# Designing a minibinder against an exonuclease

This site on the target, an exonuclease, poses a mixed chemical problem: hydrophobic side chains, which favor burial, lie beside acidic ones, which are costly to remove from water. The binder facing them is a helical protein of 79 residues. All structures and binding effects here are computed predictions, not laboratory measurements.

Target sequence: MIKVTKDQFYKLKFETEYIIKVNQDDTNICGKAHKVLHSLKEIESDFIAVQNLMDDNISSVYIEDYTIGQIRDLMRYIK

Starting binder, the first lead: MSEAEKRRIDVFVAHMQDAFDQKVEKIRKGETPLSPKVIEKQENALNQVEKAVDKMTPEERKKSIKTLEKQIKLLKELQ

Predicted starting complex, target first:
């Protein structure tokens, strides 16, 4: 599990969305990027839920090793 | 319980614990007073989780309750 800032998390989410947008005709790249985006959306939903529950802002976002593996797998295809 | 659900719950609890640990650190440094409102916020969070039978899985809810109960006990000991 790695700890990133909220800004780093949203940059990662934006870059994943951009990869999908510019590679729409490559089903392999899009399939892998959609898996990453799904995982990032789940993480986003969960830390927003914690913010609401705790009535506090969260400064850090935790990304688990499974999602990191998905990101690495995607990056191999676009390089 | 699936491995995916277990990982999601671990991430959720990690966010809860990190937010709480930062709050405690500020209290111990004297940057934030330990007011009755601090304990009230954590008690409200516990009450919300106890009522969240339709919004949380049983395992997620159980671990969240256990975590919040430990947090409230710590705050009361710091008073």
């Amino acid at each position: 599990m790695i700890k990133v800032t909220k800004d780093q998390f949203y940059k990662l989410k934006f870059e994943t969305e951009y990869i999908i947008k510019v590679n729409q005709d490559d089903t392999n790249i899009c399939g892998k990027a959609h898996k990453v985006l799904h995982s990032l959306k789940e993480i986003e939903s969960d830390f927003i839920a914690v913010q609401n529950l705790m009535d506090d802002n969260i400064s850090s976002v935790y990304i688990e090793d499974y999602t990191i593996g998905q990101i690495r797998d995607l990056m191999r295809y676009i390089k | 319980m699936s491995e995916a659900e277990k990982r999601r719950i671990d991430v959720f609890v990690a966010h809860m614990q990190d937010a709480f640990d930062q709050k405690v650190e500020k209290i111990r440094k004297g940057e934030t007073p330990l007011s009755p409102k601090v304990i009230e916020k954590q008690e409200n969070a516990l009450n919300q989780v106890e009522k969240a039978v339709d919004k949380m899985t049983p395992e997620e809810r159980k671990k969240s309750i256990k975590t919040l109960e430990k947090q409230i006990k710590l705050l009361k000991e710091l008073q």

## Leucine 68 to glutamine

Leu68, in the binder's third helix, only grazes target Met54. What does a polar glutamine do here?

The design ranks far lower than the start. Gln68 brushes target Leu53, and binder Lys41 gains contacts with target Asp55. These changes do not explain the drop; leucine may support the binder's own fold.

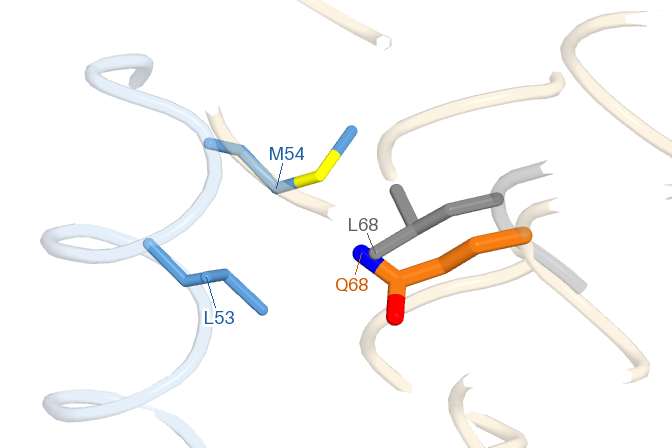
Leucine 68 to glutamine near target Leu53 and Met54, with the old side chain gray, the new orange and target residues blue. Each close-up shows one of several predicted models, with close polar atoms joined by dashes; the text counts only contacts that most of the models share.

## Lysine 41 to glutamate

Lys41, in the binder's second helix, forms a salt bridge with target Asp55. What follows from reversing its charge?

The edit is predicted to weaken binding. Glu41 puts a negative charge near Asp55, probably replacing attraction with repulsion.

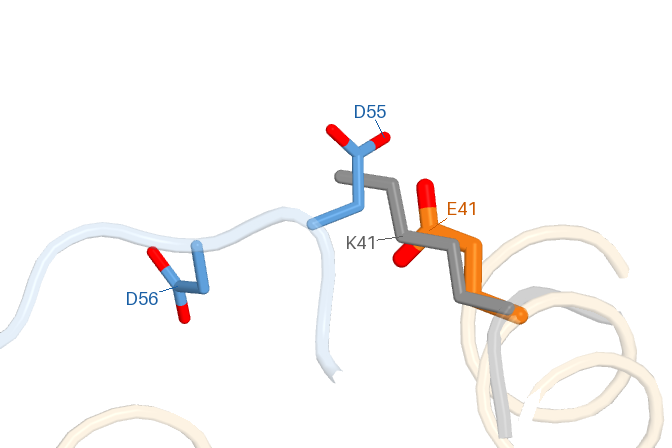
Lysine 41 to glutamate beside target Asp55 and Asp56.

## Arginine 7 to aspartate, valine 11 to arginine, alanine 45 to arginine

Binder Arg7 pairs with target Glu64 and touches Tyr66, binder Val11 rests on Glu64, and binder Ala45 meets target Leu53. How do these edits fare together?

The design ranks lower, so the start remains the current lead. Asp7 loses the salt bridge and the Tyr66 contact, Arg11 pairs with target Asp46 and Glu64, and Arg45 hydrogen-bonds to the target backbone at Leu53 and Met54. An acid near Glu64 or bulk at position 45 may outweigh the gains.

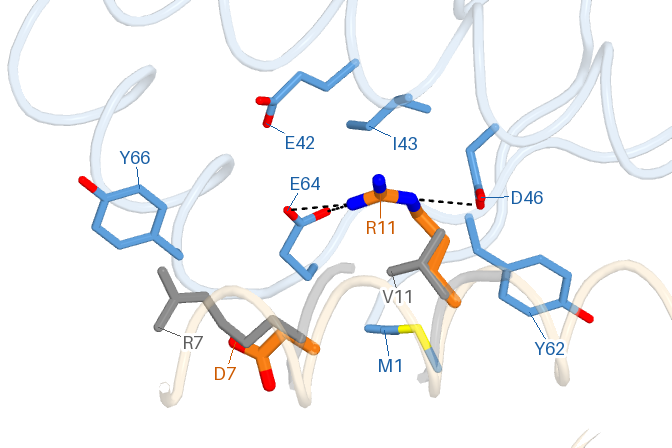
Valine 11 to arginine and arginine 7 to aspartate near target Asp46, Glu64 and Tyr66.

## Alanine 45 to tryptophan

Ala45, in the binder's second helix, sits against target Leu53. How does a large aromatic ring compare?

This design is expected to be a weaker binder. Trp45 still touches Leu53, but the salt bridges from binder Asp18 to target Lys3 and binder Lys41 to target Asp55 disappear. The ring may push the binder out of position.

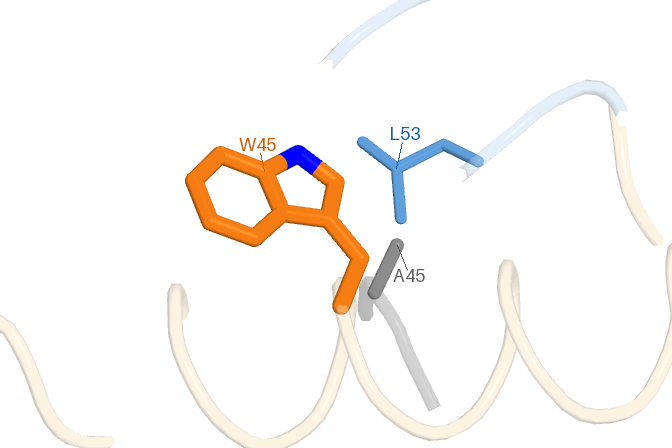
Alanine 45 to tryptophan by target Leu53, with the old binder laid onto the new pose.

## Valine 11 to arginine

Val11, in the binder's first helix, lies against target Glu64. What does arginine do on its own?

The design is predicted to bind more tightly and becomes the current lead. Arg11 touches target Ile43 and forms salt bridges with Asp46 and Glu64, so its long, positive side chain appears to suit this acidic patch. The earlier triple edit therefore probably suffers from one or both of its other changes.

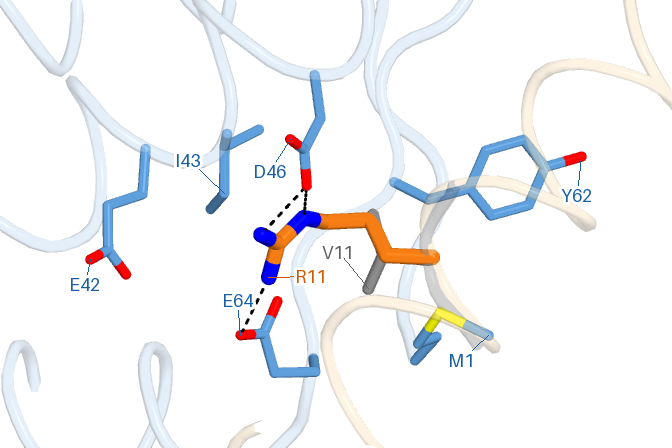
Valine 11 to arginine among target Ile43, Asp46 and Glu64.

## Phenylalanine 12 to isoleucine, lysine 23 to asparagine, glutamine 71 to isoleucine

Binder Phe12 covers target Val50 and Leu53, binder Lys23 pairs with target Asp56, and binder Gln71 skims target Met54. What happens when all three change?

The design ranks far lower than the current lead. It cannot be placed reliably on the target, so no new contacts can be read. Losing aromatic packing and a charge pair together could be responsible, but no edit is isolated.

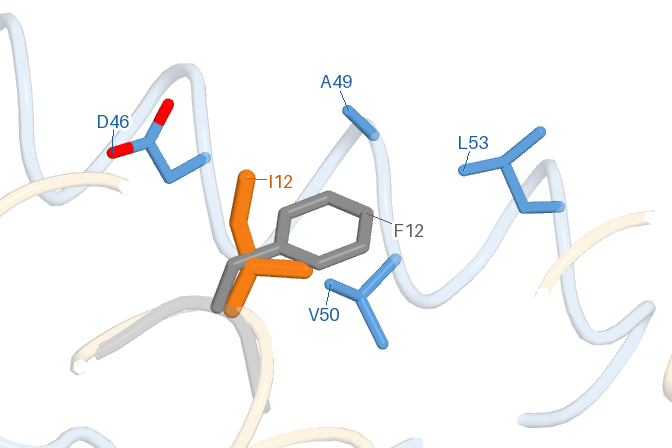
Phenylalanine 12 to isoleucine with target Asp46, Ala49, Val50 and Leu53.

## Arginine 11 to isoleucine

Binder Arg11 bridges target Asp46 and Glu64 while touching Ile43. How does a branched hydrophobic residue compare?

The predicted effect is negative. Ile11 touches only Glu64 and cannot form salt bridges. Binder Arg7 now pairs with Glu64, apparently without making up the loss.

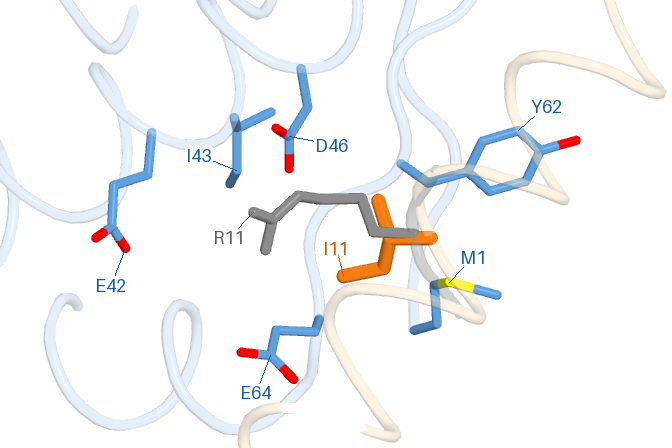
Arginine 11 to isoleucine near target Ile43, Asp46 and Glu64.

## Arginine 11 to lysine

Lysine keeps the positive charge that binder Arg11 offers target Asp46 and Glu64. What is the effect of this exchange?

The design is predicted to bind much more weakly. Lys11 pairs with Asp46 and touches target Met1, but loses Glu64 and Ile43, while binder Arg7 leaves target Tyr66. Arginine's broad guanidinium group probably spans the acids better than lysine's amine, though the contacts do not explain why lysine costs more than isoleucine.

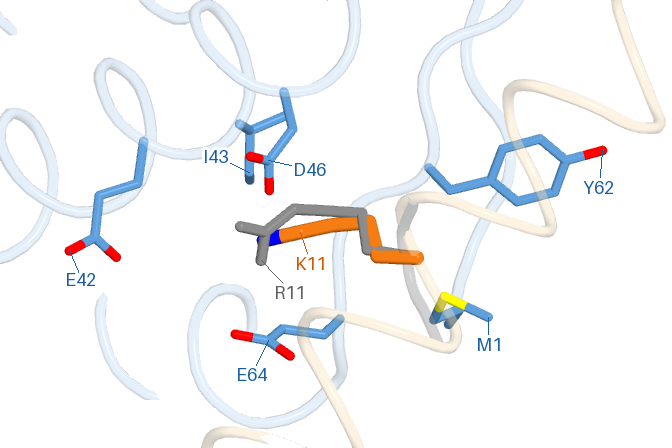
Arginine 11 to lysine near target Met1, Asp46 and Glu64.

## Alanine 45 to tyrosine

Binder Ala45 offers target Leu53 just a methyl group. What happens with a ring that can also hydrogen-bond?

The predicted effect is strongly negative. Tyr45 touches target Leu53 and Met54 and bonds to the Met54 backbone, but binder Met16 and Lys41 lose packing against target Val50 and Asp55, respectively. Accommodating the ring may disturb the surrounding interface.

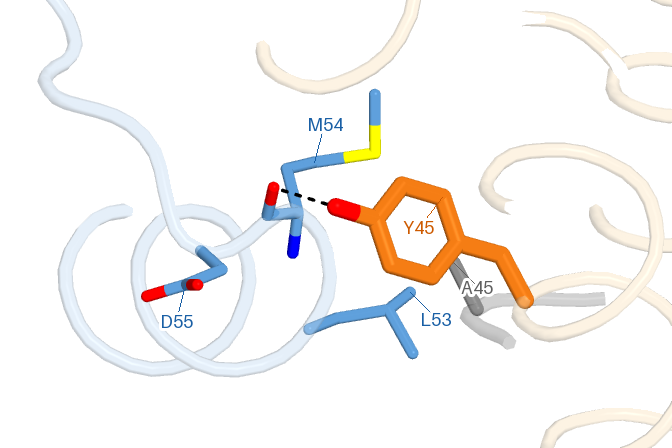
Alanine 45 to tyrosine beside target Leu53, Met54 and Asp55.

## Lysine 23 to leucine

Lys23, in the binder's first helix, makes a salt bridge with target Asp56. How does an uncharged leucine fare?

The design ranks lower. Leu23 has no lasting contact with the target, which suggests that the charge pair is useful.

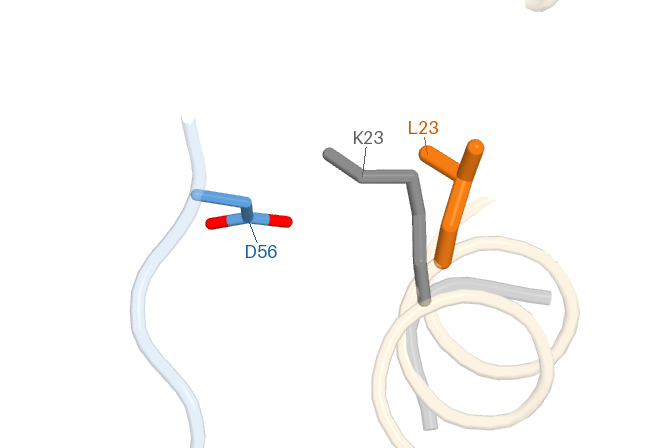
Lysine 23 to leucine near target Asp56.

## Arginine 11 to histidine, phenylalanine 12 to tyrosine, histidine 15 to tryptophan

Binder Arg11 pairs with target Asp46 and Glu64, and binder Phe12 meets target Val50 and Leu53. Binder His15 nestles among target Phe47, Val50, Ile58 and Tyr62. What do three new rings do here?

This is expected to be a much weaker binder, and no dependable bound arrangement emerges. Losing arginine probably hurts, as it does in single edits, and tryptophan may crowd position 15, but the effects cannot be separated.

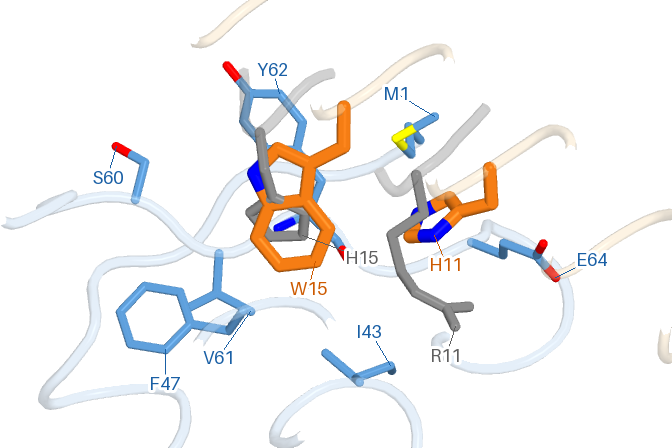
Histidine 15 to tryptophan and arginine 11 to histidine with target Phe47, Tyr62 and Glu64.

## Histidine 15 to glutamine

Besides its packing, binder His15 hydrogen-bonds to the backbone of target Tyr62. How does a flexible amide compare with its ring?

The edit is predicted to strengthen binding and joins Arg11 in the current lead. Gln15 stays against target Phe47, Val50 and Ile58 and bonds to the Ser60 backbone instead. Binder Arg11 also gains a salt bridge with target Glu42. The slimmer side chain may reach the backbone while letting the helix settle more favorably.

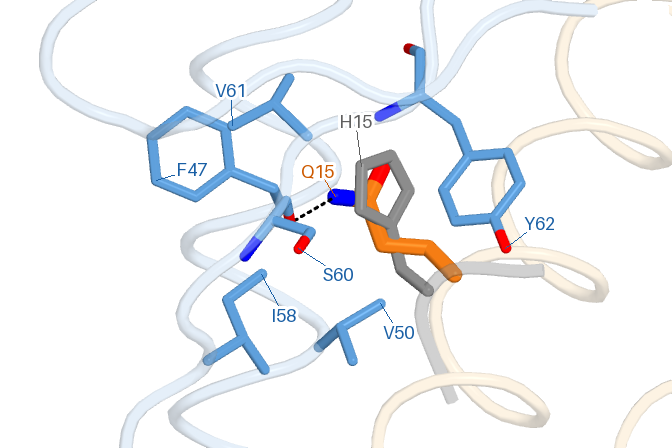
Histidine 15 to glutamine among target Phe47, Val50, Ile58, Ser60 and Tyr62.

## Alanine 45 to valine

Binder Ala45 still rests on target Leu53. What does a modest increase in size bring?

The design is predicted to bind more weakly. Val45 keeps the Leu53 contact, but binder Arg11 and Gln15 lose packing against target Glu64 and Ile58, respectively. Together with tryptophan and tyrosine, this suggests little spare room, although the penalty does not simply track size.

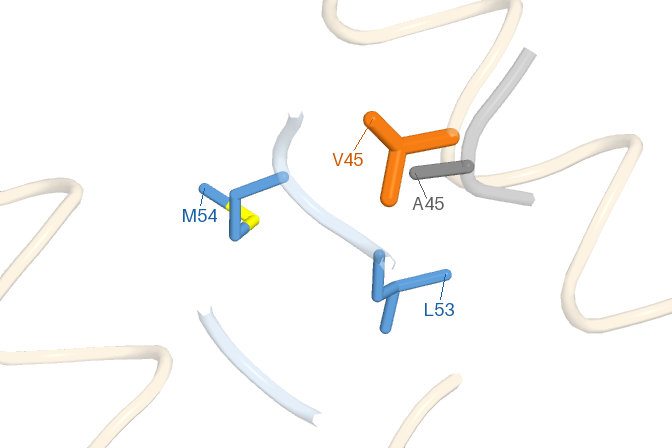
Alanine 45 to valine beside target Leu53 and Met54.

## Arginine 11 to leucine, aspartate 18 to asparagine, glutamate 50 to methionine

Binder Arg11 pairs with target Glu42, Asp46 and Glu64. Binder Asp18 pairs with target Lys3 and hydrogen-bonds to Tyr62, while binder Glu50 has no regular target partner. What if all three become neutral?

The design ranks far lower. Leu11 retains only target Ile43, Asn18 shifts its hydrogen bonding to target Ser60, and Met50 finds no steady partner. The lost salt bridges are the likely cause, though each edit's share is unknown.

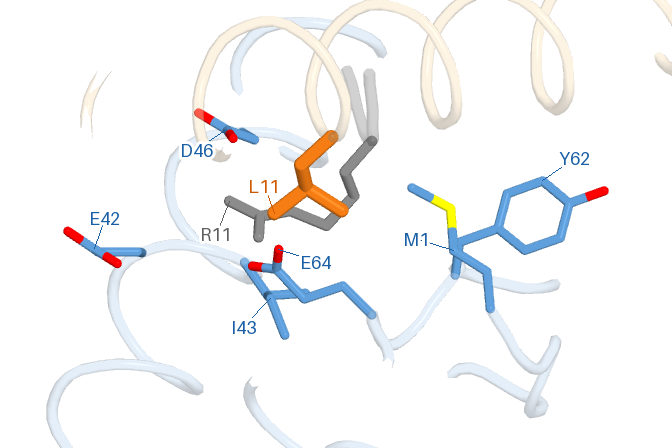
Arginine 11 to leucine near target Glu42, Ile43, Asp46 and Glu64.

## Phenylalanine 12 to lysine, glutamine 22 to asparagine, valine 49 to alanine

Binder Phe12 now lies on target Asp46 and Val50, binder Gln22 hydrogen-bonds to target Ser59, and binder Val49 touches target Leu53. What comes of adding a charge and shortening two side chains?

The predicted effect is positive, and all three edits enter the current lead. Lys12 keeps the Asp46 and Val50 contacts and adds a salt bridge to Asp46, while Asn22 and Ala49 scarcely reach their partners. Binder Arg8 gains a salt bridge with target Glu42, and binder Met16 and Ala19 gain packing. Lysine plausibly suits this border between acidic and hydrophobic surface, but it cannot be credited alone.

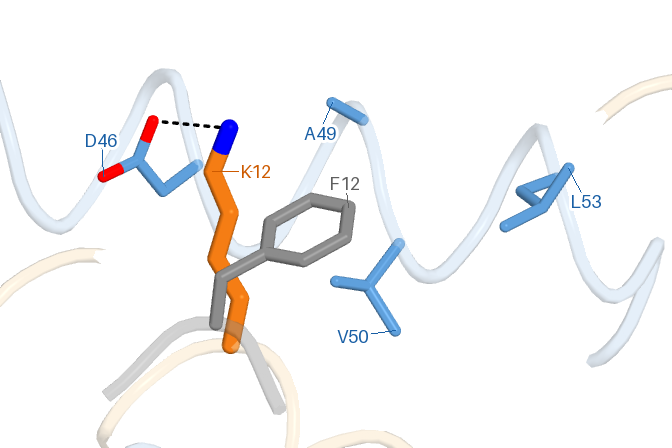
Phenylalanine 12 to lysine beside target Asp46 and Val50.

## Methionine 56 to glutamine

Met56, in a binder loop, lightly brushes target Leu53. How does a polar replacement fare?

The design ranks lower, and the edit is dropped. Gln56 makes no persistent target contact, and the salt bridges from binder Arg8 to target Glu42 and binder Lys12 to target Asp46 vanish. Methionine may act indirectly by positioning the binder's helices.

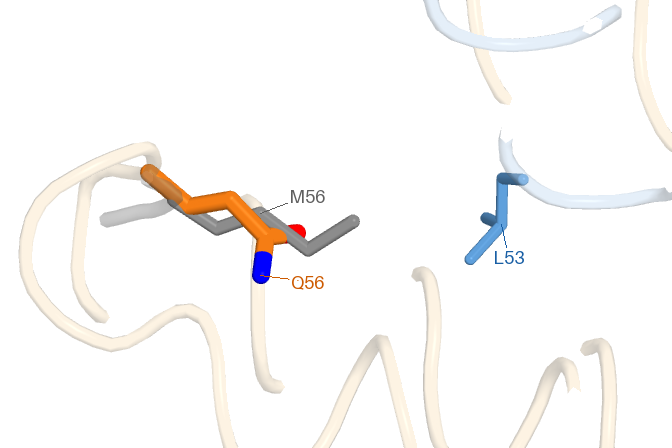
Methionine 56 to glutamine near target Leu53.

## The resulting design

The best design ranks far higher than the start and has a confidently predicted interface. It carries valine 11 to arginine, phenylalanine 12 to lysine, histidine 15 to glutamine, glutamine 22 to asparagine and valine 49 to alanine.

Final sequence: MSEAEKRRIDRKVAQMQDAFDNKVEKIRKGETPLSPKVIEKQENALNQAEKAVDKMTPEERKKSIKTLEKQIKLLKELQ

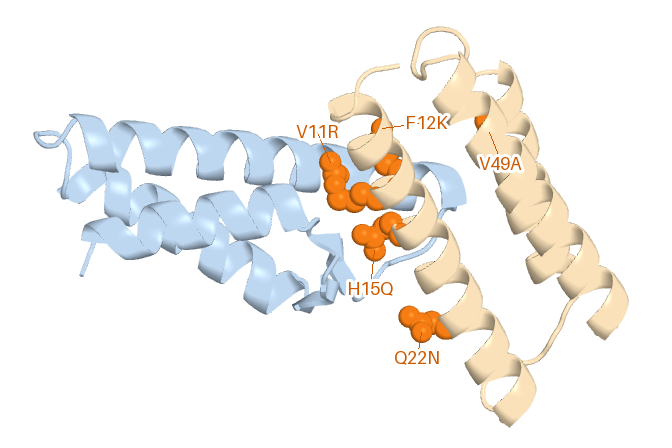
The final complex, with the target pale blue, the binder pale orange and side chains that differ from the start as orange spheres.

## What this target wants from a binder

The predictions favor a first helix that presents positive side chains to target Glu42, Asp46 and Glu64. Binder position 11 prefers arginine over every alternative tried, including lysine, and is flanked by Arg8 and Lys12. At binder position 15, glutamine is favored, lying against target Phe47, Val50 and Ile58 and, in the final design, bonding to the backbone of Ser60 and Tyr62. Binder Ala14, Met16 and Ala19 add nonpolar packing.

Around this center, the predictions favor keeping binder Lys23 and Lys41 near target Asp56 and Asp55 and, on less direct evidence, binder Asp18 near target Lys3. They disfavor an acid at binder position 41, enlarging binder Ala45, and putting polar glutamine in place of binder Met56 or Leu68, even though those two hardly reach the target.